# Fitting a helical minibinder to GrlR

How does a small helical protein grip a surface made of greasy side chains, glycine-rich loops and exposed backbone? It has to cover the nonpolar patches without stranding polar groups that would otherwise bond to water. That is the problem posed by this site on GrlR, a negative regulator of type III secretion from Burkholderiaceae.

The target sequence is: MAKDGFYKVDFGALIQGAGGIVVIEGGKIRGGDDQYLYSGTASTQGNSISAELRVAAYAATAESVFGTRGGAFNLVLQGDLVGDGFVVTGKSPTGAGPDIVVRATRIAELTL

Our 85-residue binder starts as: SAWFNSLSPDQQRMVELQREIGEIEDPEEKERKKEELFETIMKLAKKKGLDLDEKELRFMIDQAAKGDPFFNFLLGNLVRALLAN

Every structure and binding outcome we discuss comes from a computer model, with nothing measured. Each variant carries two substitutions in the binder, so we can seldom assign an effect to either alone. We compare each with the best design so far, the parent sequence, which stays in place unless a variant beats it.

## Helix 5 and the target's strands

We begin with serine in place of Phe70 and leucine in place of Asn77, both in helix 5. Phe70 lies against target Phe73, Leu75, Ser92, Pro93 and Ile100, while Asn77 hydrogen-bonds to the backbone of target Phe11. Predicted affinity falls. Serine reaches only target Phe73 and Pro93, and leucine cannot make the hydrogen bond; either loss could be responsible.

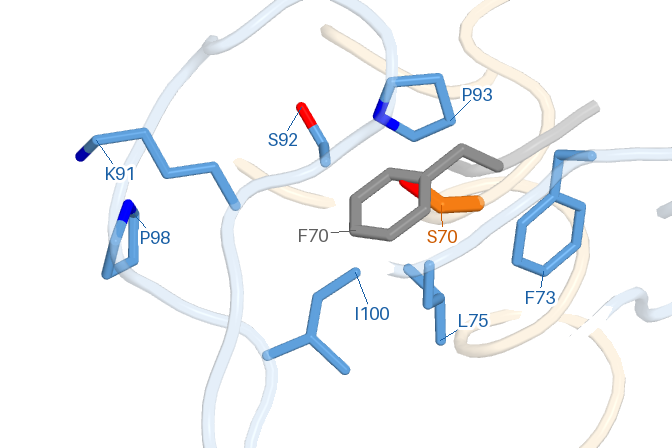
Serine (orange) in place of binder Phe70 (gray), with target residues including Phe73, Leu75 and Pro93 in blue. Each close-up shows one of several predicted models, with close polar atoms joined by dashes; the text goes by what most predictions agree on, which may be fewer bonds.

Now take tyrosine in place of that same Phe70, and tyrosine in place of Leu37, which touches target Phe66 from helix 3. Predicted affinity rises, and this becomes the parent sequence. Tyr37 stays on Phe66, Tyr70 keeps its patch except for Ile100, and binder Asn77 trades its bond to target Phe11 for a backbone bond with target Ala18. Perhaps tyrosine suits a partly exposed patch, offering a ring for packing and a hydroxyl for water.

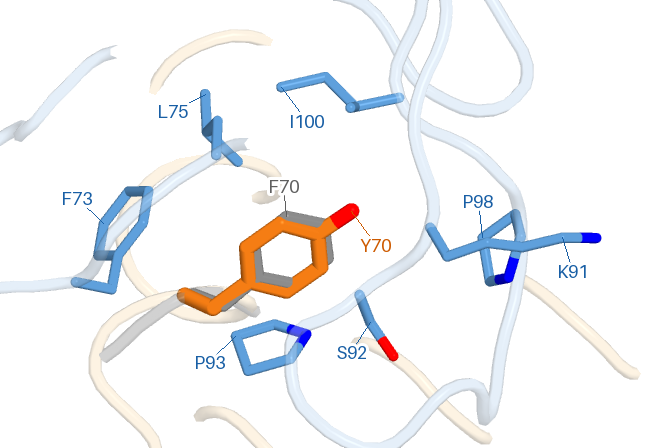
Tyrosine in place of binder Phe70, beside target Phe73, Leu75, Ser92 and Pro93.

## Around target Phe66

Next come alanine in place of Gly22, which grazes target Phe66, and valine in place of Ala65, which rests on it. Here predicted affinity falls. Both new side chains touch Phe66, but binder Met60 loses target Ala13 and Pro98, suggesting that added bulk shifts the binder.

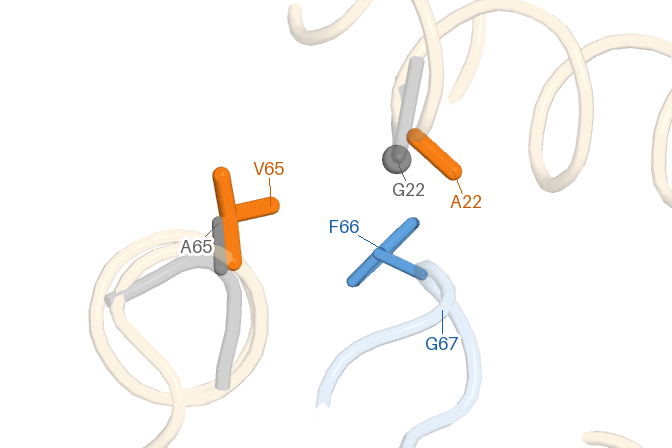
Valine in place of binder Ala65 and alanine in place of Gly22, near target Phe66 and Gly67.

What about leucine in place of Ile21, also on target Phe66, with valine in place of Phe71, which meets target Ser92? Predicted affinity holds about level, and we keep the parent sequence. Leucine preserves its contact, while valine only brushes target Ala96 and Gly97. New bonds from binder Asp68 and Tyr70 may offset the missing ring.

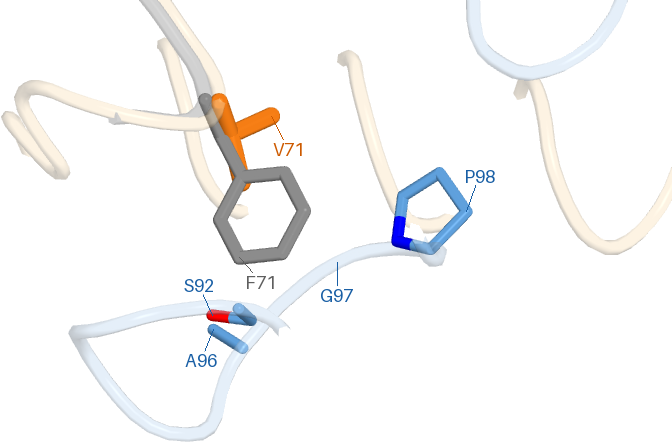
Valine in place of binder Phe71, near target Ser92, Ala96, Gly97 and Pro98.

## The polar and aromatic faces of helix 5

Consider glutamate in place of both Asn72 and Asn77. The first bonds to target Tyr36 and the Val65 backbone, the second to the Ala18 backbone. The result is a fall in predicted affinity. Glu72 bonds to target Thr68 instead, and Glu77, though still bonded to backbone, sits near target Asp33, where like charges probably repel.

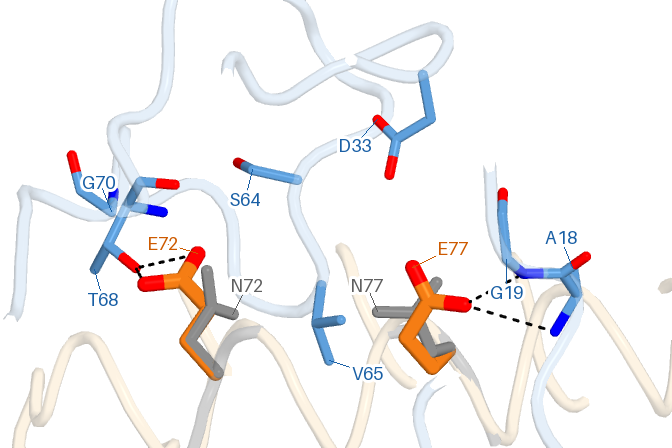
Glutamate in place of binder Asn72 and Asn77, among target Ala18, Asp33, Val65 and Thr68.

We then try tryptophan in place of Tyr70, on the patch around target Leu75, and proline in place of Gly22, at the fringe of target Phe66. Predicted affinity falls. Tryptophan adds target Lys91 and Ile100, and proline settles against Phe66, so the contacts offer no explanation. Proline may strain helix 2, since it lacks the backbone hydrogen a helix uses.

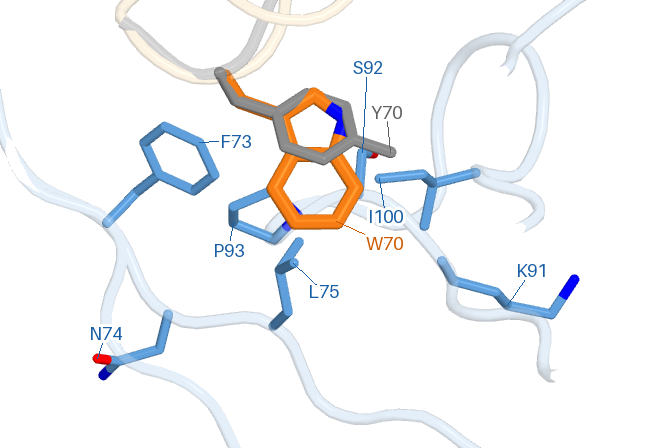
Tryptophan in place of binder Tyr70, beside target Phe73, Leu75, Lys91 and Ile100.

## The rim at target Val65

Lysine in place of Gln18, which touches target Val65, comes with isoleucine in place of Leu50, a loop residue on target Ile15. With this pair, predicted affinity falls. Both contacts survive, although binder Asn77 loses its backbone bond to target Ala18. The cause is unclear.

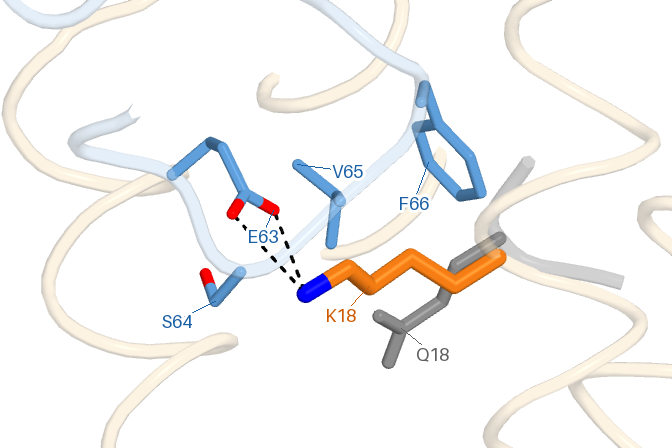
Lysine in place of binder Gln18, near target Glu63, Val65 and Phe66.

Suppose we put phenylalanine in place of Gln18, on target Val65, and methionine in place of Ala65, on target Phe66. Predicted affinity falls. The ring extends to target Gly67 and methionine keeps Phe66, but binder Asn72 loses its bond to the Val65 backbone. Met60 slips as it did with valine at 65, hinting that this position has little room.

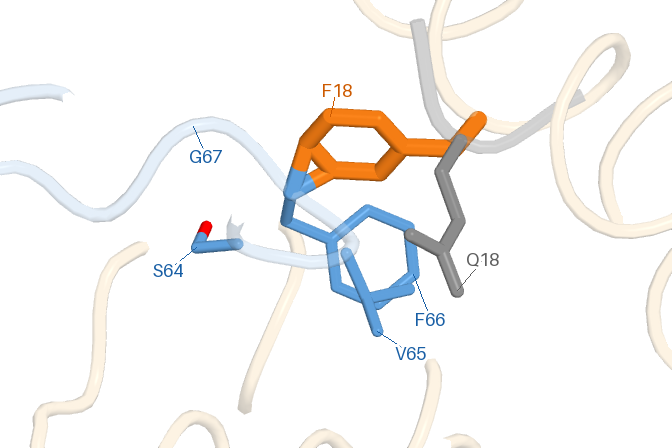
Phenylalanine in place of binder Gln18, near target Val65, Phe66 and Gly67.

## From the central groove to the flanking loops

This variant has phenylalanine in place of both Tyr70, on the target's Leu75 patch, and Asn72, bonded to target Tyr36 and Val65. We see predicted affinity fall. Phe70 regains target Ile100, and Phe72 spreads along the target loop from Ser64 to Gly70. That packing apparently fails to repay the lost hydrogen bonds, though the missing tyrosine hydroxyl may matter too.

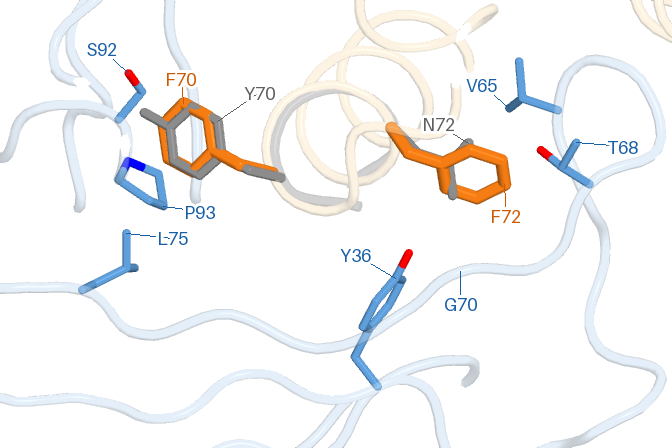
Phenylalanine in place of binder Tyr70 and Asn72, among target Tyr36, Val65, Thr68 and Leu75.

Now leucine goes back in place of Tyr37, on target Phe66, with methionine in place of Leu50, on target Ile15. Predicted affinity falls. Each keeps its partner, but binder Asn77 and Arg80 lose bonds to the backbone of target Ala18 and Gly19. This fits a benefit from Tyr37, or equally a preference for leucine at 50.

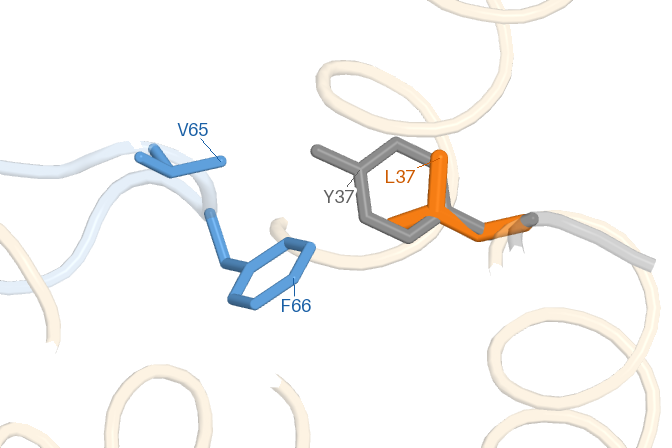
Leucine in place of binder Tyr37, beside target Val65 and Phe66.

Take leucine in place of Glu56, which touches target Leu14 and Pro98, and isoleucine in place of binder Phe73, nestled among target Phe11, Tyr36, Tyr38, Val55 and Phe73. Predicted affinity falls sharply. Leu56 keeps both neighbors, whereas isoleucine no longer reaches Tyr38 or Val55. An underfilled aromatic pocket is the likelier cause.

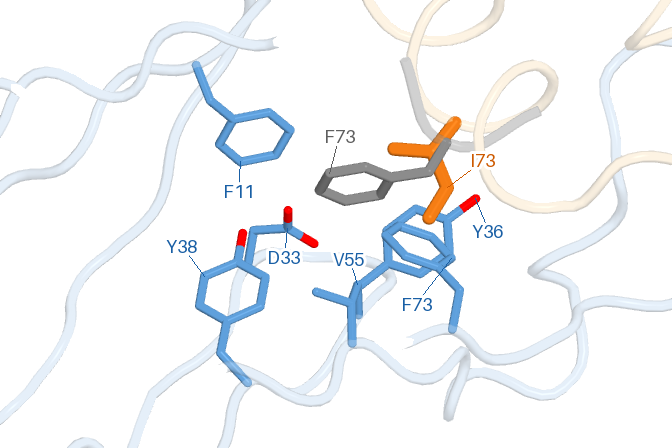
Isoleucine in place of binder Phe73, among target Phe11, Tyr36, Tyr38, Val55 and Phe73.

## The junction of helices 4 and 5

Here we have leucine in place of Ala64, on target Phe66, and arginine in place of Pro69, on target Gly71. Predicted affinity rises, making this the parent sequence. The new arginine stays on Gly71, and leucine only skims the target's own Arg69. Binder Trp3 now meets target Val65 and binder Val79 meets Phe66, while Ile21 and Tyr37 let go of Phe66. The gain may come from repacking around that loop.

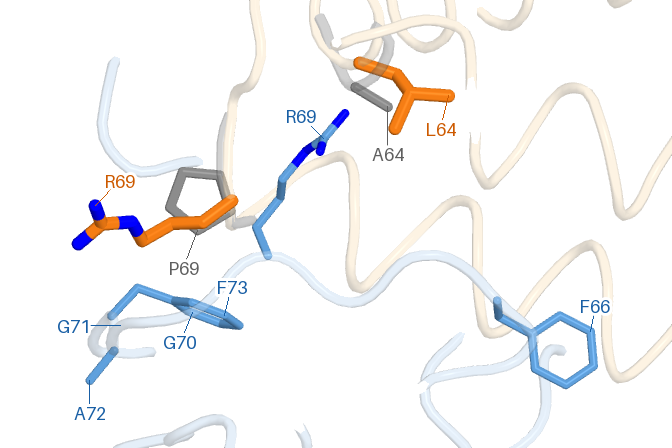
Arginine in place of binder Pro69 and leucine in place of Ala64, near target Phe66, Arg69 and Gly71.

## Helix 4 and the loop at target Gly97

Glutamine in place of Phe59, which covers target Ala96 and Gly97, is paired with lysine in place of Asn77, bonded to target Ala18. A steep fall in predicted affinity follows. Glutamine bonds to the Gly97 backbone but leaves Ala96. Lysine forms a salt bridge with target Asp33, while binder Arg80 loses its own and pairs with target Asp34. Lysine may simply displace a useful interaction.

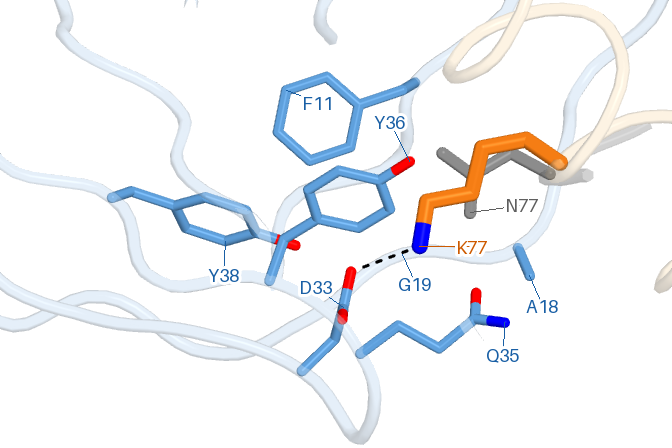
Lysine in place of binder Asn77, near target Phe11, Ala18 and Asp33.

We also try asparagine in place of Phe59, over target Ala96 and Gly97, with valine in place of Tyr70, on the Leu75 patch. Predicted affinity falls a long way. Asparagine touches only target Pro98, and valine trades target Pro93 for Ile100. Both polar replacements at 59 accompany large losses, suggesting that a flat ring suits this loop.

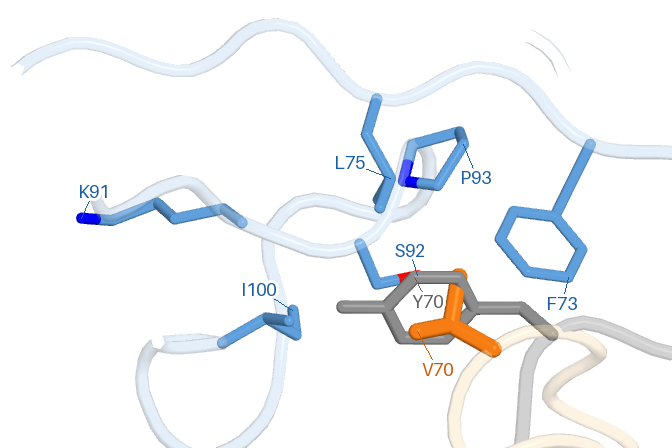
Valine in place of binder Tyr70, beside target Phe73, Leu75, Pro93 and Ile100.

Then comes glutamate in place of Gln18, now bonded to the backbone of target Phe66, and tyrosine in place of Met60, on target Ala13, Leu14 and Pro98. Predicted affinity falls markedly. Glutamate loses the bond, and tyrosine keeps the same neighbors. A charge against nonpolar residues could be costly, as could a rigid ring where flexible methionine fits.

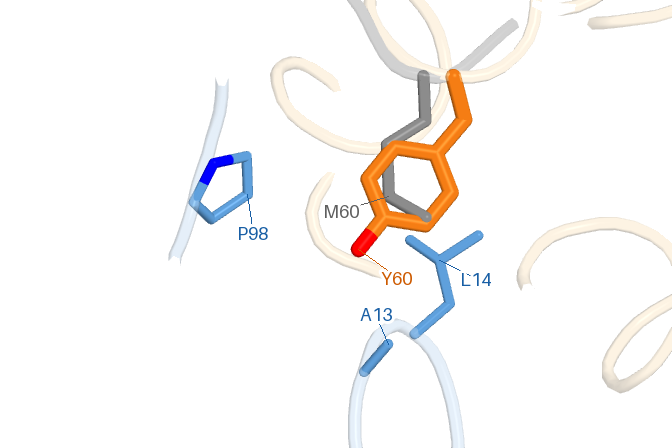
Tyrosine in place of binder Met60, against target Ala13, Leu14 and Pro98.

Consider leucine in place of Phe71, on target Ser92, and isoleucine in place of Leu83, on target Phe66. The fall in predicted affinity is large. Leucine hardly reaches target Gly97 and Pro98, and isoleucine has no lasting target contact. Since valine at 71 is tolerated in an earlier parent sequence, suspicion leans toward position 83, without proof.

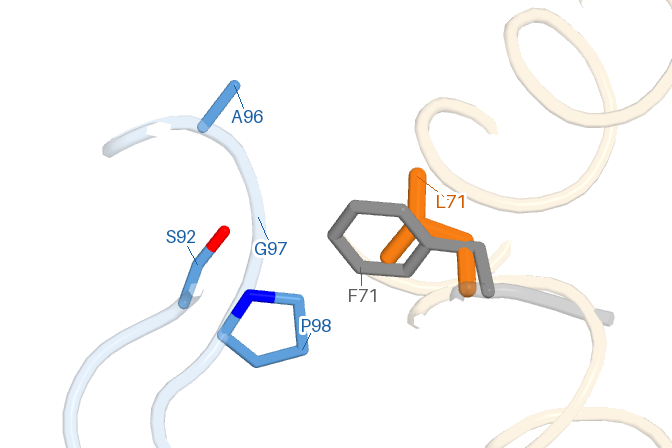
Leucine in place of binder Phe71, near target Ser92, Gly97 and Pro98.

## The whole interface

The best design carries Tyr37, Leu64, Arg69 and Tyr70. Its predicted affinity exceeds that of the start, and its interface is modelled with confidence.

Its sequence is: SAWFNSLSPDQQRMVELQREIGEIEDPEEKERKKEEYFETIMKLAKKKGLDLDEKELRFMIDQLAKGDRYFNFLLGNLVRALLAN

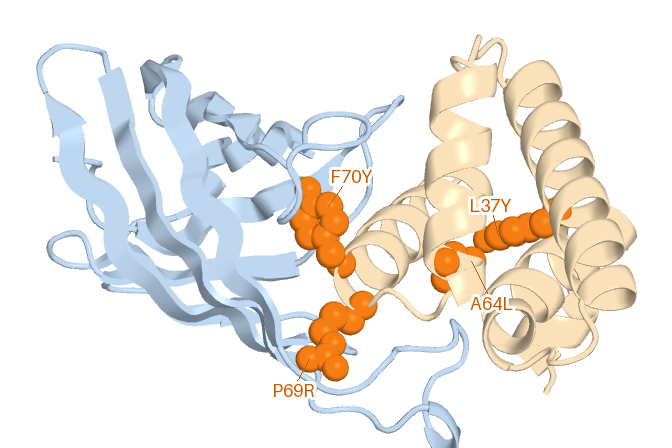
The final complex, with the target pale blue, the binder pale orange and side chains that differ from the start as orange spheres.

What does GrlR want? With the caution that paired substitutions demand, the predictions favor an interface carried by helix 5: phenylalanine at 73 in the aromatic pocket, tyrosine at 70 over target Leu75 and Pro93, small neutral asparagines at 72 and 77, and Arg80 paired with target Asp33. Around this core they favor Phe59 on the target's Gly97 loop, Met60 by target Leu14, Leu50 on target Ile15, and Gln18 and Leu83 against target Phe66, with leucine at 64 and arginine at 69 taken together.

They disfavor shrinking the rings at 59, 70 and 73, putting charges at 18, 72 or 77, and enlarging 22 or 65. Extra contact alone does not raise predicted affinity here; a side chain seems to need a fit that leaves its neighbors' packing and hydrogen bonds in good order.